# Reading a minibinder's interface with a C39 peptidase

The target was a peptidase C39 family protein from Chryseobacterium: MLPTDYNKKRAYEIFKIFFQYHEPKKTIVEIDCENLDFITLHSILSSTFEIENEVGKINFDDLINCPLPAITFLHINGGRFVVIKEITGEYVTWNSPQYGEQKNSMNLFKKIYSGLILVPLVL

The starting design was a 69-residue minibinder: SRFVRFTEGMDASDEERQRALAEVRADYAARRREAEEAGSEQAVRDADEGERNMIRIKNRFFDYAEAQQ

This is the structural model for those sequences.
Amino acid sequence: MLPTDYNKKRAYEIFKIFFQYHEPKKTIVEIDCENLDFITLHSILSSTFEIENEVGKINFDDLINCPLPAITFLHINGGRFVVIKEITGEYVTWNSPQYGEQKNSMNLFKKIYSGLILVPLVL
Amino acid sequence: SRFVRFTEGMDASDEERQRALAEVRADYAARRREAEEAGSEQAVRDADEGERNMIRIKNRFFDYAEAQQ
């Protein structure tokens, strides 16, 4: 599998999960993804899917206030992009192509959260 | 509640880039030590891969911010 084919598959799977929460009936079309990073995900979500979004930093203590679903990078198994579904005072629910839906205590999630996030704009 | 956009207010200087990368390396040095103490060769490999990925991601942020100038 060519590196770009791997990145296309990973990006497609991330957006499939993102739209499970954001717009469950949306059909995810073929996407080009040369590099799996926040800039590329931001560009695809904006231009191909026409979802306004922002990429940036939010520290863990402020994460509970961010728009959801959001895409973040976790320090797990060499690094994984995941979709955050829900944040409560007790736990964070997230989902990834590799691990499916996971629920972590706030303390555990804090240890693996990268601080980098892509959030949809609420309009 | 603070959300800092990577393109707004981001210092794209070489100095700030190197500071950010040093922070990543320090963080992953700590994560690598934890993996070593746990005796897990896979966790050590994961920490090293994670460091490479975070460096790549951070460099892409700075490259993008620089291009926006």

The binder's N-terminal loop ran along the target strand from Glu54 to Lys57. Its first helix reached target His75 and Lys111. Its second helix covered a hydrophobic patch formed by target Phe38, Phe73, Phe81 and Leu116, with Asp37 and Ile39 alongside.

Every structure and binding outcome here was computed, and none was measured. Each trial mutated the incumbent, the best binder so far, and was compared with it.

## 1. Val4→Ile + Thr7→Trp + Ala29→Glu

Binder Val4 made a backbone hydrogen bond with target Lys57, while Thr7 and Ala29 had no lasting contacts. Predicted affinity was essentially unchanged. Ile4 lay against target Pro67 and Val119, Trp7 grazed the strand, and Glu29 found no partner. Binder Phe6 lost its backbone bond to target Val55, so gains and losses may have cancelled.

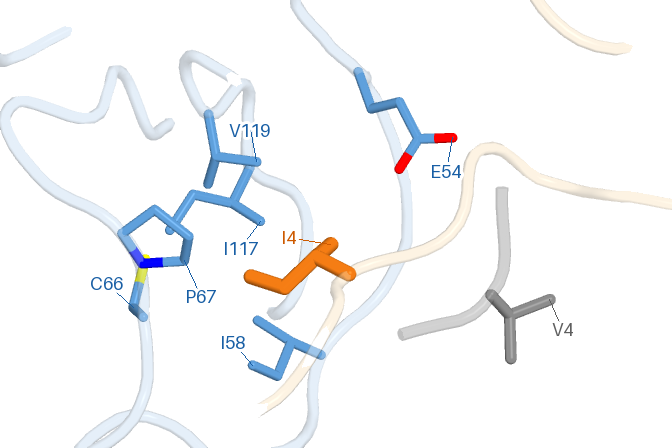
Val4→Ile near target Pro67 and Val119, with the old binder overlaid on the new pose, the old side chain gray, the new one orange and target residues blue. Throughout, dashed lines are the polar contacts of just the one model drawn; the description keeps to bonds found in a majority of the models.

## 2. Arg2→Asn + Val4→Ala + Arg60→His

Binder Arg2 brushed the target, Val4 bonded to its strand, and Arg60 formed a salt bridge with target Asp37. Predicted affinity fell sharply. His60 offered Asp37 a hydrogen bond in place of the ion pair, Ala4 lost the backbone bond, and Asn2 made no contact. Loosening both loop and helix was plausibly too costly.

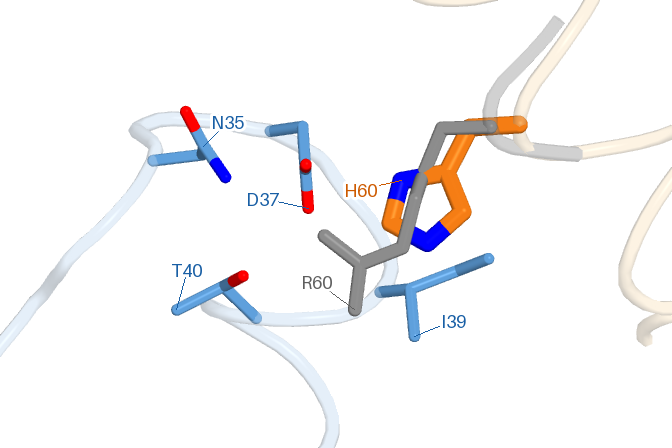
Arg60→His beside target Asp37 and Ile39.

## 3. Phe3→Tyr + Arg31→Val + Ile57→Val

Binder Phe3 rested on the target strand and Val119, Arg31 engaged target His75 and Lys111, and Ile57 sat on the aromatic patch. Predicted affinity decreased greatly, and the binder could not be placed reliably. Valine lacks arginine's reach and hydrogen bonding, but no single mutation could be blamed.

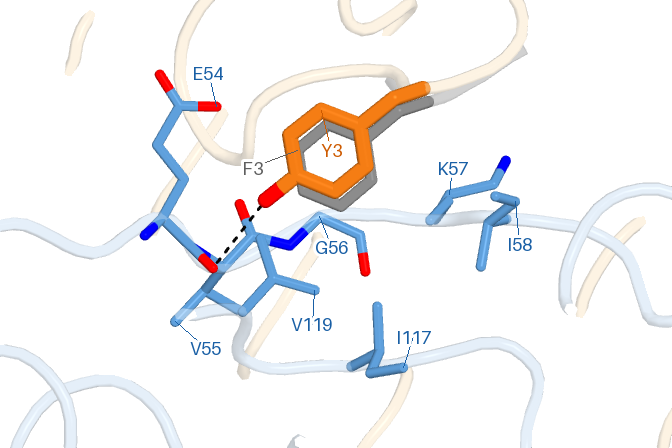
Phe3→Tyr by target Glu54, Gly56, Ile58 and Val119.

## 4. Phe3→Val

The binder's Phe3 ring touched target Glu54, Gly56, Ile58 and Val119. With valine there, predicted affinity held steady. The smaller side chain kept only Gly56 and Ile58, suggesting that the ring's extra reach contributed little.

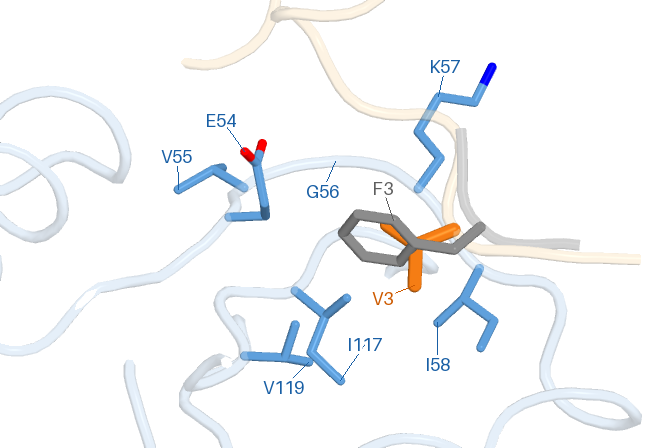
Phe3→Val by target Gly56 and Ile58.

## 5. Tyr64→Gly

Binder Tyr64, late in the second helix, leaned against target Ile39. Predicted affinity fell. Glycine made no lasting contact, so the likely cost was uncovering that hydrophobic side chain, perhaps compounded by a less stable helix.

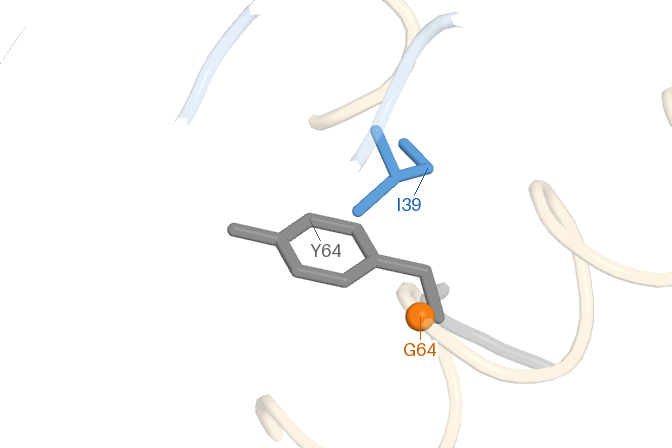
Tyr64→Gly opposite target Ile39.

## 6. Val4→Asp

Binder Val4 held target Lys57 through the backbone. Predicted affinity rose, and this variant became the incumbent. Asp4 kept the same bond, while binder Phe3, Thr7 and Lys58 gained contacts with target Lys57, His42 and Leu116, respectively. An acid might suit the nearby lysine, but no salt bridge appeared, so a small resettling of the interface was also plausible.

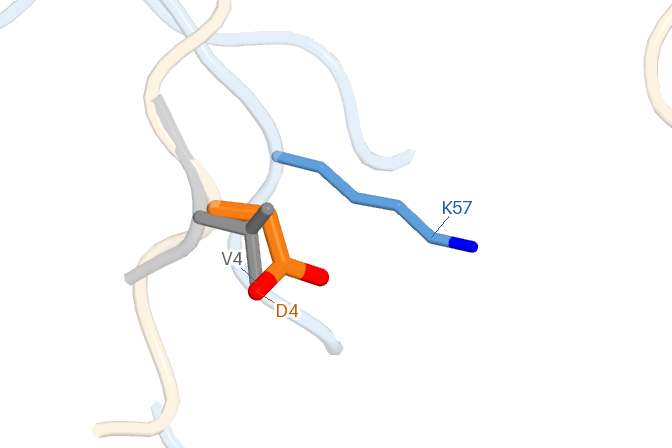
Val4→Asp next to target Lys57.

## 7. Arg5→His + Asp27→Gly + Gly50→Ala

Binder Arg5 paired with the charge of target Glu54, while Asp27 and Gly50 lightly touched target His75 and Gly78, respectively. A steep fall in predicted affinity followed, with no trustworthy binding arrangement. Glycine may have weakened the first helix, or alanine may have crowded a close approach, but the causes could not be separated.

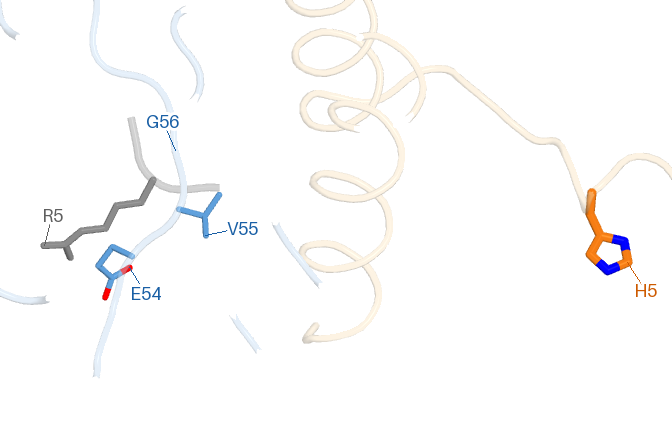
Arg5→His near target Glu54, with the variant overlaid on the earlier pose.

## 8. Phe3→Ala + Arg5→Ser + Ile57→Leu

Binder Phe3 lay along the target strand, Arg5 bridged to target Glu54, and Ile57 met target Phe38, Phe73 and Phe81. Predicted affinity stayed about level, so the incumbent remained. Ala3 lost contact and Ser5 hydrogen-bonded to Glu54, while Leu57 additionally reached target Asp37 and Leu116. Broader coverage of the patch may have offset losses in the loop.

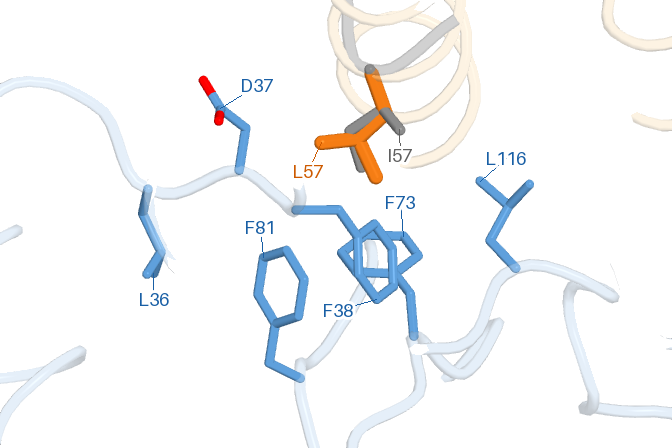
Ile57→Leu among target Phe38, Phe73, Phe81 and Leu116.

## 9. Arg5→Ser + Ile57→Leu + Lys58→Leu

Binder Arg5 and Ile57 began as in the previous trial, and Lys58 lay against target Leu116. Predicted affinity increased, and all three mutations were carried forward. Ser5 and Leu57 repeated their new contacts, and Leu58 gave Leu116 a wholly nonpolar partner. It also removed a positive charge that had sat near target Lys57 in the starting design. That chemistry made sense, but this variant also differed from the previous one in keeping Phe3, so Leu58 could not take sole credit.

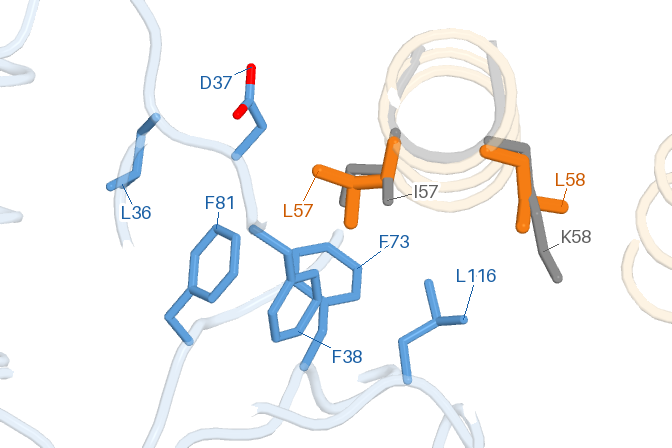
Ile57→Leu + Lys58→Leu by target Phe38, Phe73, Phe81 and Leu116.

## 10. Tyr28→Phe + Arg31→Ser + Glu49→Lys

Binder Tyr28 hydrogen-bonded to target His75, Arg31 touched that histidine and bonded to the target's Lys111 backbone, and Glu49 rested against target Gly78. Predicted affinity decreased markedly. None of the replacements held a contact. Removing the tyrosine hydroxyl and the long arginine together probably released the first helix.

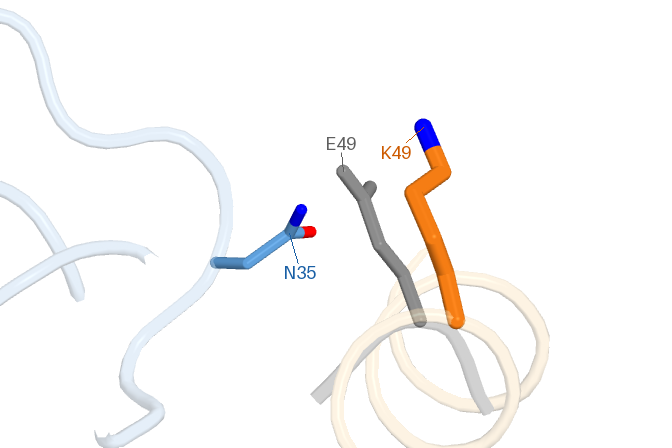
Glu49→Lys with target Asn35, the old binder overlaid on the new pose.

## 11. Phe3→Ile + Asp4→Ile + Glu66→Gln

Binder Phe3 and Asp4 lined the target strand, whereas Glu66 had no partner. There was no appreciable change in predicted affinity. Ile3 kept most of the ring's contacts, Gln66 stayed free, and Ile4 preserved the backbone bond to target Lys57. Position 4 therefore seemed not to require a negative charge.

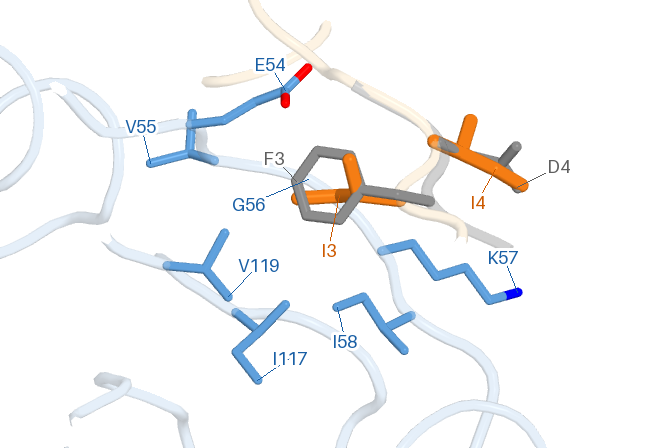
Phe3→Ile + Asp4→Ile along target Glu54 to Ile58.

## 12. Arg31→Trp

Binder Arg31 lay against target His75 and donated a hydrogen bond to the backbone of target Lys111. Predicted affinity fell a long way. Tryptophan still touched the histidine, but the hydrogen bond vanished, as did binder Leu58's contact with target Leu116. This single mutation suggested that bulk could not replace arginine's long, flexible polar reach.

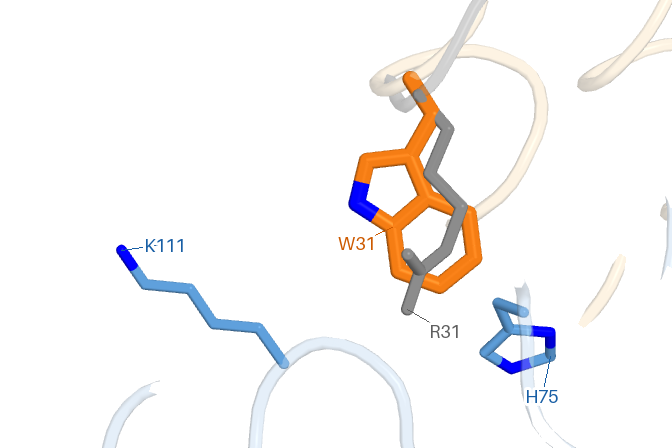
Arg31→Trp near target His75 and Lys111.

## 13. Phe3→Gln + Glu49→Val + Tyr64→Ser

Binder Phe3 covered the target strand, Glu49 met target Gly78, and Tyr64 covered target Ile39. The decrease in predicted affinity was large, and the modelled placement became uncertain. Removing Tyr64 had already proved costly, and valine is a poor helix former, so both changes may have contributed.

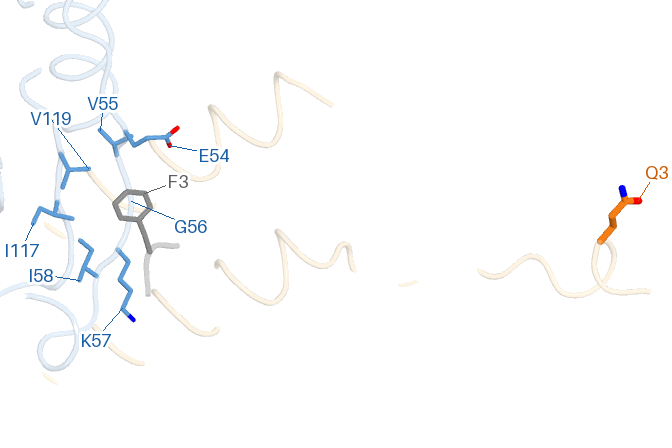
Phe3→Gln by target Glu54 to Ile58, with the variant overlaid on the earlier pose.

## 14. Asp4→Trp + Met54→Gly + Arg56→Lys

Binder Asp4 bonded to the strand, Met54 nestled among target Phe73, His75, Ser114 and Leu116, and Arg56 bonded to the target's Leu36 backbone. Predicted affinity fell heavily, leaving no dependable model of the complex. Glycine at position 54 would leave a hollow in the interface, a plausible but unisolated cause.

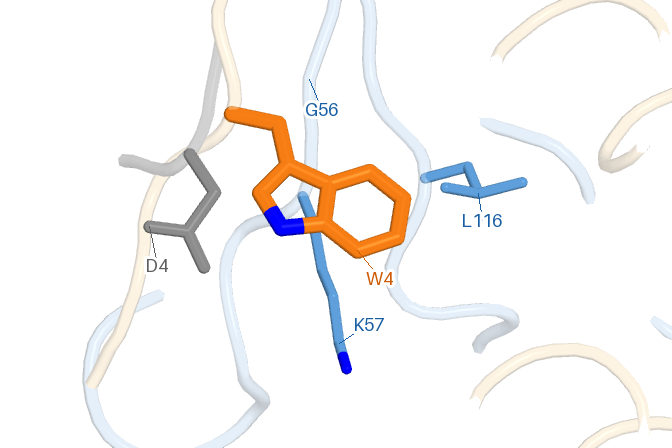
Asp4→Trp near target Gly56, Lys57 and Leu116.

## 15. Phe3→Ala + Asp4→Val + Phe61→Gly

Binder Phe3 and Asp4 followed the strand, and Phe61 touched target Phe38, Ile39, Val55 and Leu116. Predicted affinity rose, making this the new incumbent. Ala3 and Gly61 only skimmed the target, and Val4 kept the backbone bond. Binder Thr7, however, now lay against target Val55 and hydrogen-bonded to its backbone. Removing the rings may have let the loop pair more closely with the strand, although no mutation's share was established.

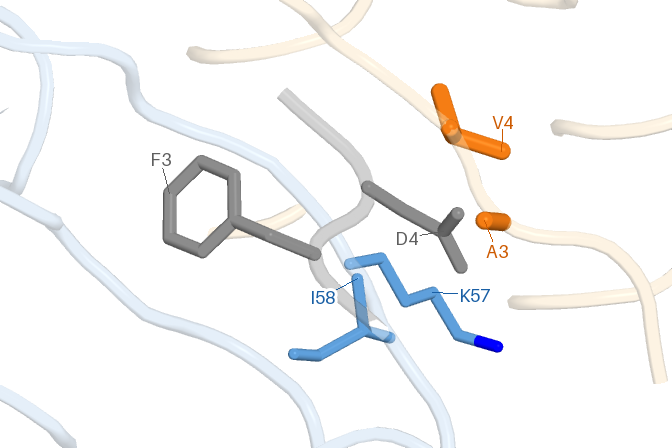
Phe3→Ala + Asp4→Val by target Lys57 and Ile58, with the old binder overlaid on the new pose.

## 16. Asn53→Trp

Binder Asn53 touched target Phe73 and hydrogen-bonded to the backbone of target Gly78. Predicted affinity decreased sharply, and no convincing placement emerged. Tryptophan was probably too large for this spot and unable to reproduce the compact amide's bond.

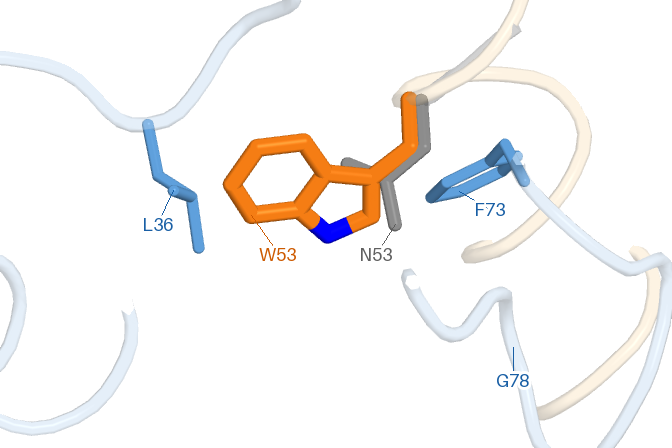
Asn53→Trp near target Leu36, Phe73 and Gly78, with the variant overlaid on the earlier pose.

## What the target wanted

The best design came from trial 15: SRAVSFTEGMDASDEERQRALAEVRADYAARRREAEEAGSEQAVRDADEGERNMIRLLNRGFDYAEAQQ

It carried Phe3→Ala + Arg5→Ser + Ile57→Leu + Lys58→Leu + Phe61→Gly, with position 4 back at valine. Its predicted affinity was far above the start's, and its interface was modelled with confidence.

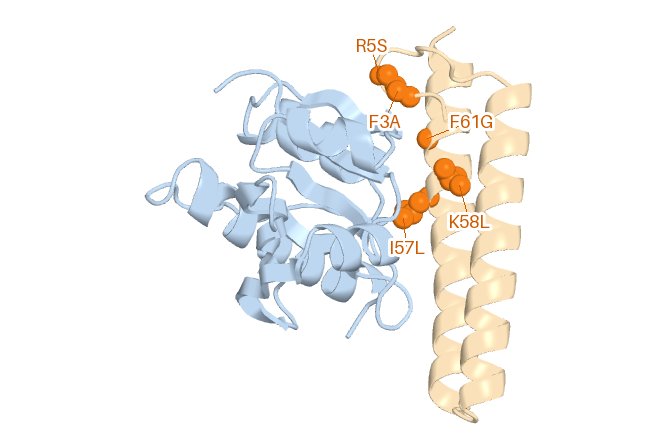
The final complex, with the target pale blue, the binder pale orange and side chains differing from the start as orange spheres.

The predictions favored a loop whose backbone paired with target Val55 and Lys57, through binder positions 4, 6 and 7. Position 4 accepted valine, isoleucine or aspartate, serine served at position 5, and neither position 3 nor 61 needed a ring.

On the second helix, they favored nonpolar Met54, Leu57 and Leu58 over the target's hydrophobic patch, and Tyr64 over target Ile39. Around these stood the binder's polar anchors: Arg31 to the Lys111 backbone, Asn53 to the Gly78 backbone, Tyr28 to His75 and Arg60 to Asp37. Of these anchors, only Arg31 and Asn53 were tested singly. The clearest things to avoid were replacing either with a bulky aromatic and stripping the side chain from position 64.